A nanobody against a DUF6966 domain

The target was a DUF6966 domain-containing protein from Gammaproteobacteria, possibly a single domain of it. Its site was largely helical, with small alanines lying among charged and polar side chains. The binder was a nanobody of 112 residues.

Target sequence: MTNPQNQLNELIAHLAALTDILALDPDSHWGTHFRNCLATARALAGSSHVGDELTGLACSVMSVYGGMGSFNDYAPWQNGRFIAGMESLDEASNRVYMAAQAIRLRDATDVD

Starting nanobody: EVQLVESGGGLVQAGGSLRLSCVASGITFGLKYAAWYRQPPGNERDWVATIIRDETLYADSVKGRFTVSRDNAKNTLYLQMNSLEPEDTATYYCWDVLTNIWGQGTLVTVSS

Here is the predicted structure of the unmutated complex.
Amino acid sequence: MTNPQNQLNELIAHLAALTDILALDPDSHWGTHFRNCLATARALAGSSHVGDELTGLACSVMSVYGGMGSFNDYAPWQNGRFIAGMESLDEASNRVYMAAQAIRLRDATDVD
Amino acid sequence: EVQLVESGGGLVQAGGSLRLSCVASGITFGLKYAAWYRQPPGNERDWVATIIRDETLYADSVKGRFTVSRDNAKNTLYLQMNSLEPEDTATYYCWDVLTNIWGQGTLVTVSS
């Protein structure tokens, strides 16, 4: 069973990696979203009531994933070329999603 | 193929020190985003420390006693553990964030 502090610290690590990758595309608004999520996560890590707010953070992280026009459609091109250094974007994005989803699923099973 | 191999664990008396190493192989980068976790006997895995670029984060239970560091030339992550207590007894795992790979673990036993 994974405790909230462990889940939060895994999410922080994945968000840090993803936000660094996204910073390579300075015109992308996705970087701003995930940097805000990371700042919220770090503030929560310093608090004594991680579990109370962790699901809300996970929901905020996941809010940009979805169908057409969402973060899932983001293509890291600039001037007609793939942006160098962003080769790990899909994996980093998937890791953030999976970490946030695990938090959501844990909370759903806890109400039973 | 990517592998992480921890070493440096062993039996130590309370108040003693150990330095754990985590050597990465098959990775073209150093351990830029990495962490140490530990699993006490019969308990779930707990977060110990994270390194994100040049920033370090520590669990409250180890602050001031443990130091995480990285040697990029050797592709190695370290955990310096001082003032060890019996409660630090656990298998210690390193984790590489970008690959989401964990090492096999190294056992640390602290006797009173």
């Amino acid at each position: 069973m994974t405790n909230p502090q462990n889940q939060l610290n895994e999410l922080i690590a994945h968000l840090a990696a993803l936000t660094d990758i996204l910073a390579l595309d300075p015109d992308s608004h996705w970087g701003t979203h995930f940097r805000n999520c990371l700042a919220t996560a770090r503030a929560l890590a310093g608090s004594s009531h991680v579990g109370d707010e962790l699901t809300g953070l996970a929901c905020s992280v996941m809010s940009v994933y979805g169908g057409m026009g969402s973060f899932n459609d983001y293509a890291p091109w600039q001037n007609g070329r793939f942006i160098a250094g962003m080769e790990s974007l899909d994996e980093a994005s998937n890791r953030v999603y999976m970490a946030a989803q695990a938090i959501r699923l844990r909370d759903a099973t806890d109400v039973d | 193929e990517v592998q992480l191999v921890e070493s440096g664990g062993g039996l130590v008396q309370a108040g003693g020190s150990l330095r754990l190493s985590c050597v990465a192989s098959g990775i073209t980068f150093g351990l830029k985003y990495a962490a140490w976790y530990r699993q006490p006997p019969g308990n779930e895995r707990d977060w110990v420390a994270t390194i994100i670029r040049d920033e370090t984060l520590y669990a409250d239970s180890v602050k001031g006693r443990f130091t995480v560091s990285r040697d990029n030339a050797k592709n190695t992550l370290y955990l310096q553990m001082n003032s060890l207590e019996p409660e630090d007894t656990a298998t210690y795992y390193c984790w590489d964030v970008l690959t989401n790979i964990w090492g096999q673990g190294t056992l640390v036993t602290v006797s009173s």

Numbering runs sequentially along each chain, not by an antibody convention. All structures and binding effects described here came from computation, and none from experiment.

At the outset, the nanobody's framework met the target around Asn3, Asn6 and Asn9, while its three CDR loops covered the stretch from Glu10 to Asp20 and reached Arg42 and Arg95. Each mutant was made from the best design so far, the incumbent, and compared with it.

1. Consider Leu57Phe/Leu98Phe. Leu57, in CDR2, had grazed the target's Ile12, and Leu98, in CDR3, had brushed its Ala17 and Glu91. Predicted affinity was greatly lowered, and no reliable binding arrangement emerged. Rigid rings may have been too bulky for these margins, but neither substitution could be blamed individually.

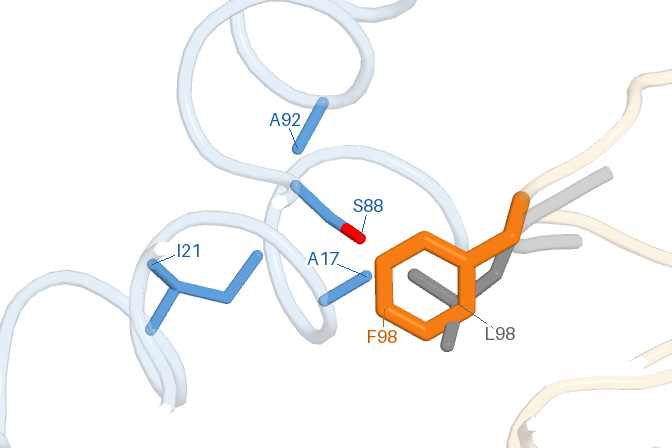
Leu98Phe near the target's Ala17, Ile21, Ser88 and Ala92, with the old side chain gray, the new one orange and target residues blue. These views use one predicted model apiece and draw its polar contacts as dashes; some don't hold up in repeat predictions, and the text doesn't count them.

2. Asn100Tyr replaced a CDR3 amide that had rested against the target's Arg95. Engineered into the incumbent, it greatly loosened predicted binding. The mutant could not be placed with confidence. An aromatic ring can pair well with arginine, but this version of the binder apparently did not accommodate one.

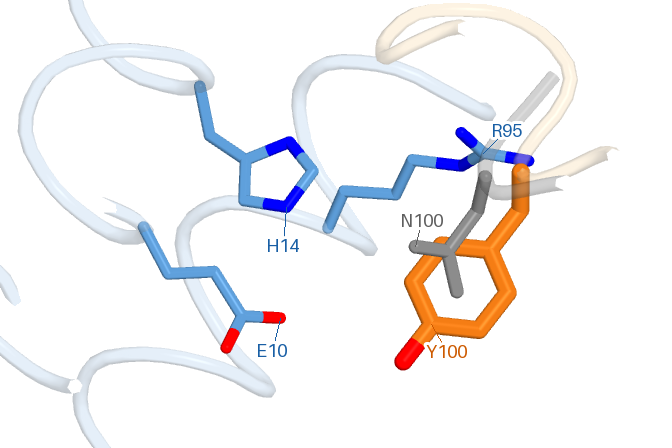
Asn100Tyr with the target's Glu10, His14 and Arg95.

3. Tyr33Phe/Val97Trp altered CDR1 and CDR3 together. Tyr33 had lain against the target's Ala17 and Asp20, hydrogen-bonding to the latter, and Val97 against its Ala13 and His14. The pair seemed to leave predicted affinity far lower, with no dependable pose. Loss of the hydroxyl, crowding by the indole, or both could have been responsible.

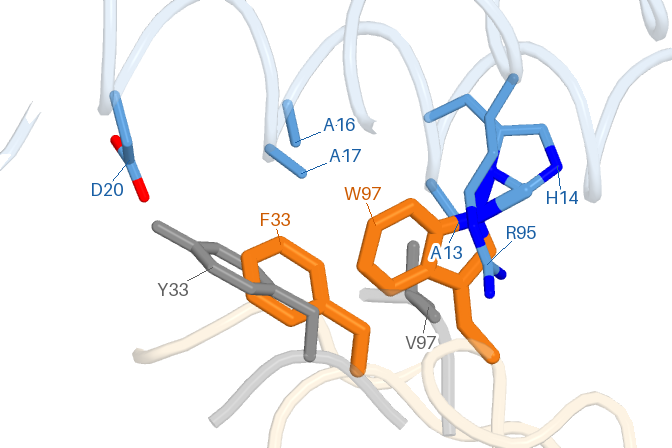
Tyr33Phe/Val97Trp with the target's Ala13, His14, Ala16, Ala17, Asp20 and Arg95.

4. Ile52Val shortened a CDR2 side chain that had covered the target's Ala16. The modelled interaction suffered badly, and the binder's position became uncertain. Because alanine projects so little, its partner probably had to supply the reach, and even one carbon may have mattered.

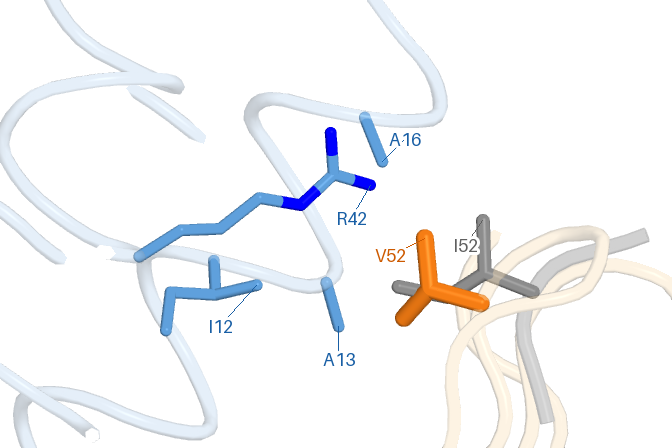
Ile52Val with the target's Ile12, Ala13, Ala16 and Arg42.

5. Tyr33Glu put an acid in place of the ring that had met the target's Ala17 and Asp20. After this substitution, the binder showed a large loss in predicted affinity and no convincing complex. A carboxylate would be expected to repel Asp20 and to cover the alanine poorly.

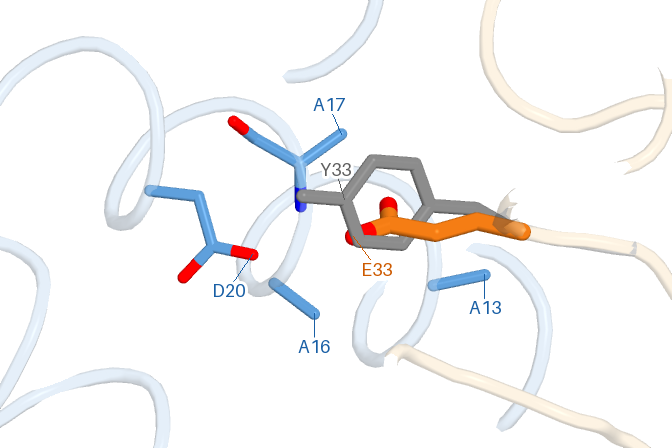
Tyr33Glu, overlaid on the incumbent's pose, with the target's Ala13, Ala16, Ala17 and Asp20.

6. Tyr33Met/Leu57Ile changed both the hydrogen-bond partner of the target's Asp20 and the leucine at the edge of its Ile12. The computed result was impaired binding, a clear though not drastic decline. No pose was well supported. Methionine could plausibly have kept some nonpolar packing without donating the hydrogen bond, but its effect was inseparable from that of the isoleucine.

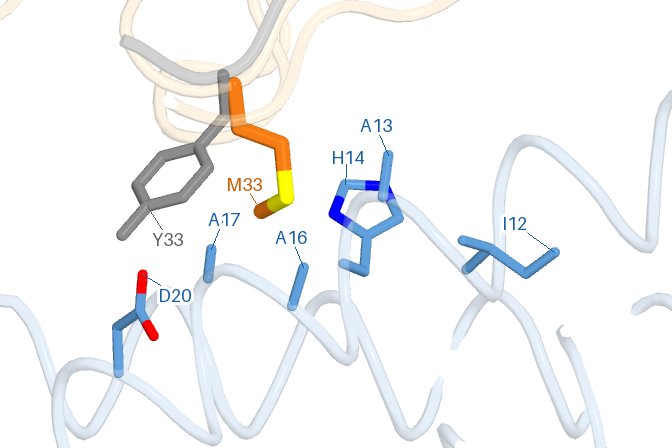
Tyr33Met, overlaid on the incumbent's pose, with the target's Ile12, Ala13, His14, Ala16, Ala17 and Asp20.

7. Consider Ile52Glu, which introduced a charge where the binder had pressed on the target's Ala16. Relative to the incumbent, predicted affinity fell steeply, and the complex was left ill defined. A methyl group offers nothing to repay the water stripped from a carboxylate, and the target's nearby Asp20 may have added repulsion.

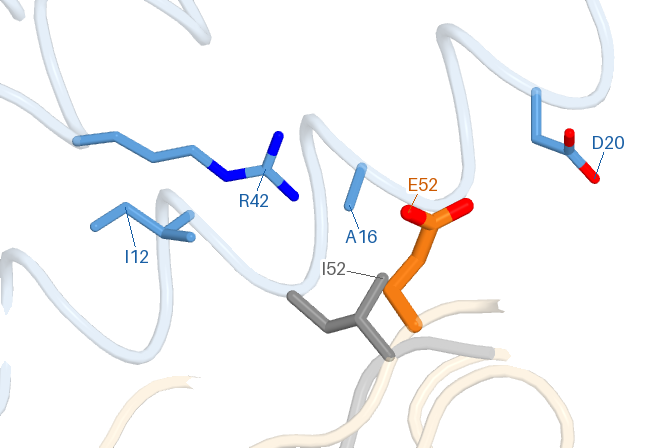
Ile52Glu with the target's Ile12, Ala16, Asp20 and Arg42.

8. Asn100Phe exchanged the amide beside the target's Arg95 for a wholly nonpolar ring. Built into the incumbent, it weakened predicted binding severely and yielded no trustworthy pose. Tyrosine had fared similarly, so its hydroxyl was unlikely to have been the obstacle in this background.

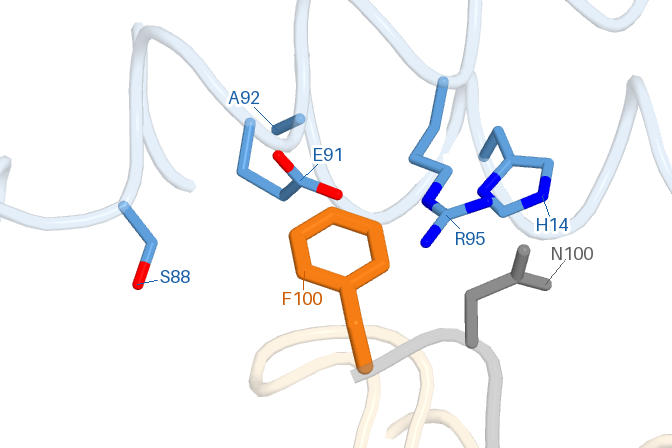
Asn100Phe with the target's His14, Ser88, Glu91, Ala92 and Arg95.

9. Tyr33His offered a smaller, polar ring where tyrosine had engaged the target's Ala17 and Asp20. It appeared to leave predicted affinity plainly lower. His33 nevertheless hydrogen-bonded to Asp20 and lay against the target's Ala16 and Ala17. Elsewhere, the binder's Lys32 gained a salt bridge to Asp20, its Trp47 met the target's Gln5, and its Arg53 hydrogen-bonded to the backbone of Ala16. These contacts did not explain the decline, although keeping a ring and a donor may have preserved the pose.

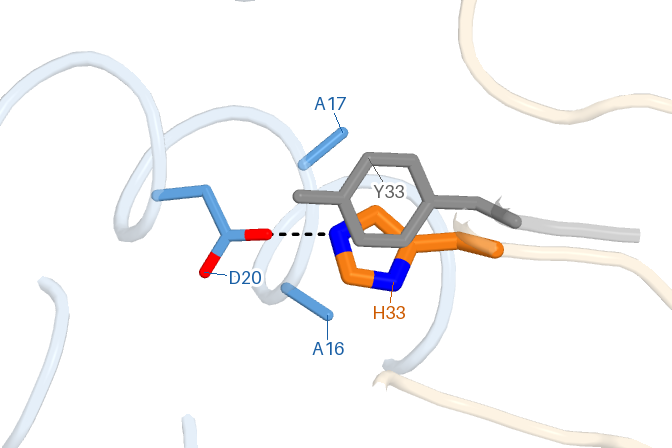
Tyr33His with the target's Ala16, Ala17 and Asp20.

10. Ile52Gln set a neutral amide in place of the hydrocarbon over the target's Ala16. The predicted interaction suffered heavily, without a credible arrangement of the partners. Charge alone therefore seemed not to account for the glutamate result. Taken with valine, these mutants suggested a need for both the size and the nonpolar character of isoleucine.

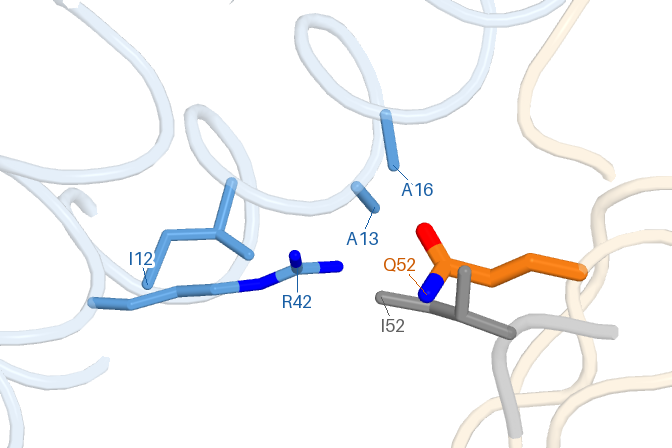
Ile52Gln with the target's Ile12, Ala13, Ala16 and Arg42.

11. Tyr33Ile/Val97His removed the ring facing the target's Ala17 and Asp20, and made the contact with its Ala13 and His14 larger and more polar. Afterward, the binder showed a steep loss in computed affinity, and its placement was unresolved. Isoleucine could not donate a bond to Asp20, and histidine may have fitted the valine's space poorly. Either might have sufficed.

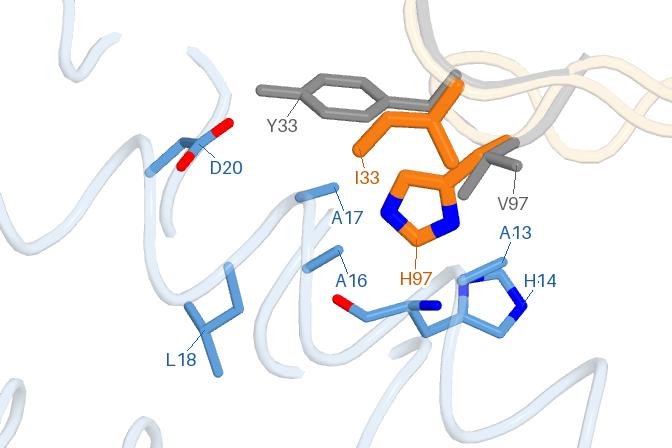
Tyr33Ile/Val97His, overlaid on the incumbent's pose, with the target's Ala13, His14, Ala16, Ala17, Leu18 and Asp20.

12. Asn100Leu kept roughly the shape of the residue touching the target's Arg95 but removed its polarity. The prediction was greatly impaired binding, with no settled pose. Bulk was thus probably not the whole difficulty here, and a purely nonpolar group may have suited the charged surroundings poorly.

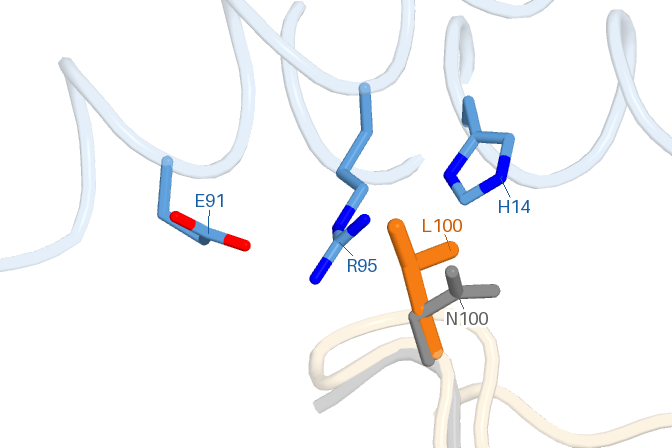
Asn100Leu, overlaid on the incumbent's pose, with the target's His14, Glu91 and Arg95.

13. Consider Glu55Gln, which neutralized a CDR2 residue that had formed a salt bridge with the target's Arg42. Predicted affinity was raised, and this mutant became the incumbent. Gln55 made no lasting contact with the target. In CDR3, however, Leu98 now lay against the target's Ala92, and both Leu98 and Thr99 formed backbone hydrogen bonds with its Arg95. Exposed salt bridges often contribute little, and releasing this one may have let the nanobody settle more favorably.

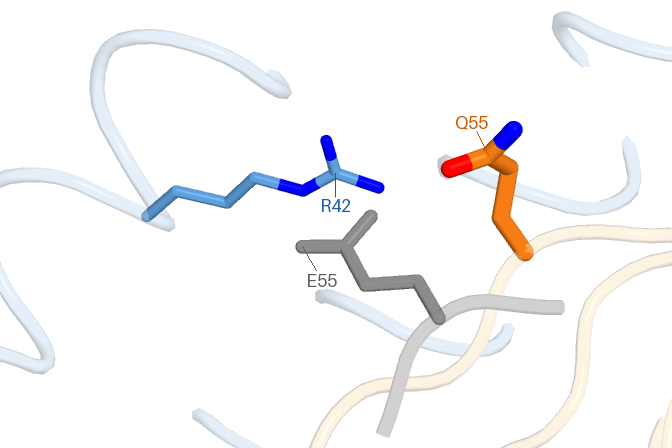
Glu55Gln with the target's Arg42.

14. Leu57Met/Asn100Tyr was made with Gln55 in place. Leu57 had only skimmed the target's Ile12 and Arg42, while Asn100 still leaned on its Arg95. Engineered into the incumbent, the pair tightened predicted binding, and both substitutions were carried forward. Met57 packed against Ile12. Tyr100 lay against the target's Glu10, His14 and Arg95 and hydrogen-bonded to Glu10, and the binder's Ile52 gained contact with the target's Asp20. Flexible methionine plausibly reached a nonpolar patch, while tyrosine offered both a broad face and a donor. Neither could be credited alone. Since the same tyrosine had fared badly in mutant 2, its value apparently depended on Gln55, Met57 or both.

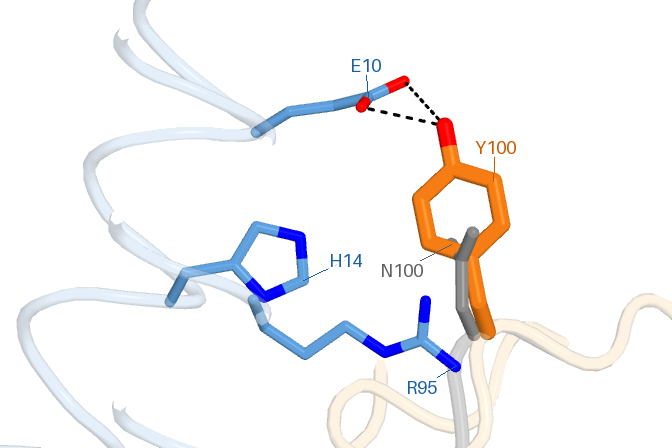
Asn100Tyr with the target's Glu10, His14 and Arg95.

15. Arg53Glu reversed the charge of a CDR2 residue that had packed against the target's Asp20 and formed a salt bridge with it. This seemed to leave predicted affinity much lower, and no pose could be trusted. An attraction had presumably become a repulsion, as suspected for glutamate at position 33.

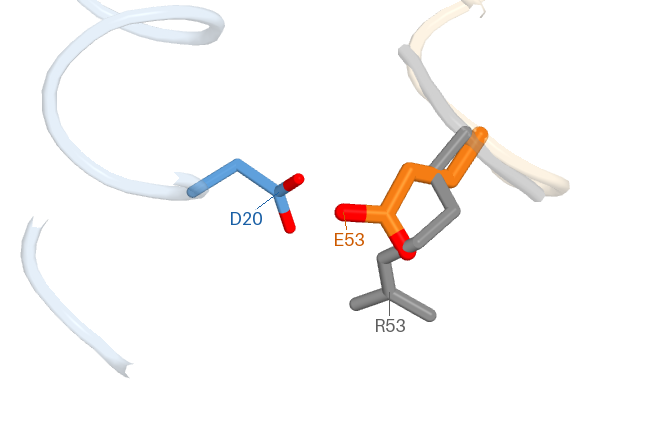
Arg53Glu, overlaid on the incumbent's pose, with the target's Asp20.

16. Ile52Gly/Leu98Ile deleted the side chain covering the target's Ala16 and Asp20, and moved the branch of the leucine that had met its Ala92 and, through the backbone, its Arg95. The modelled interaction suffered greatly, leaving the binding geometry in doubt. The sensitivity of position 52 made glycine a likely cause, though Ile98 was not tested alone.

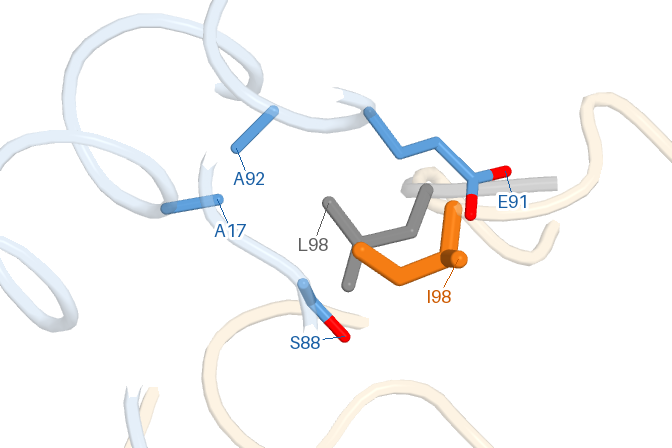
Leu98Ile, overlaid on the incumbent's pose, with the target's Ala17, Ser88, Glu91 and Ala92.

The best design overall was mutant 14, carrying Glu55Gln/Leu57Met/Asn100Tyr. Its predicted binding was far better than that of the starting nanobody, although confidence in the modelled interface was only moderate.

Final nanobody: EVQLVESGGGLVQAGGSLRLSCVASGITFGLKYAAWYRQPPGNERDWVATIIRDQTMYADSVKGRFTVSRDNAKNTLYLQMNSLEPEDTATYYCWDVLTYIWGQGTLVTVSS

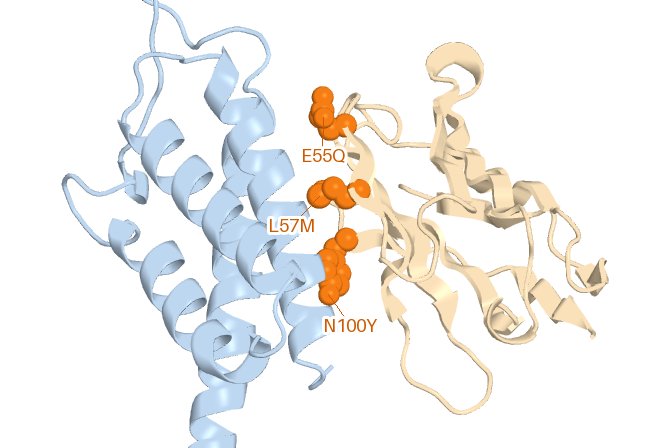
The whole final complex, with the target pale blue, the binder pale orange and side chains that differ from the start as orange spheres.

The predictions favored a binder that served the target's Asp20 with a hydrogen-bonding aromatic at position 33, preferably tyrosine, and a positive arginine at 53. They favored close nonpolar cover for the target's alanines: Ile52 over Ala16, Tyr33 over Ala17, Trp95 and Val97 over Ala13, and Leu98 against Ala92. Trp95 was never varied, nor were the framework's Arg45 and Trp47, which met the target's Asn6 and Asn9, and positions 97 and 98 were changed only in pairs.

At the margins, the predictions preferred neutral glutamine at 55 to a salt bridge with the target's Arg42. In that background they favored Met57 against the target's Ile12 together with Tyr100 across its Glu10, His14 and Arg95. They disfavored acids near Asp20, smaller or polar residues at 52 and, at least in the starting background, replacing Asn100 alone with an aromatic or nonpolar side chain.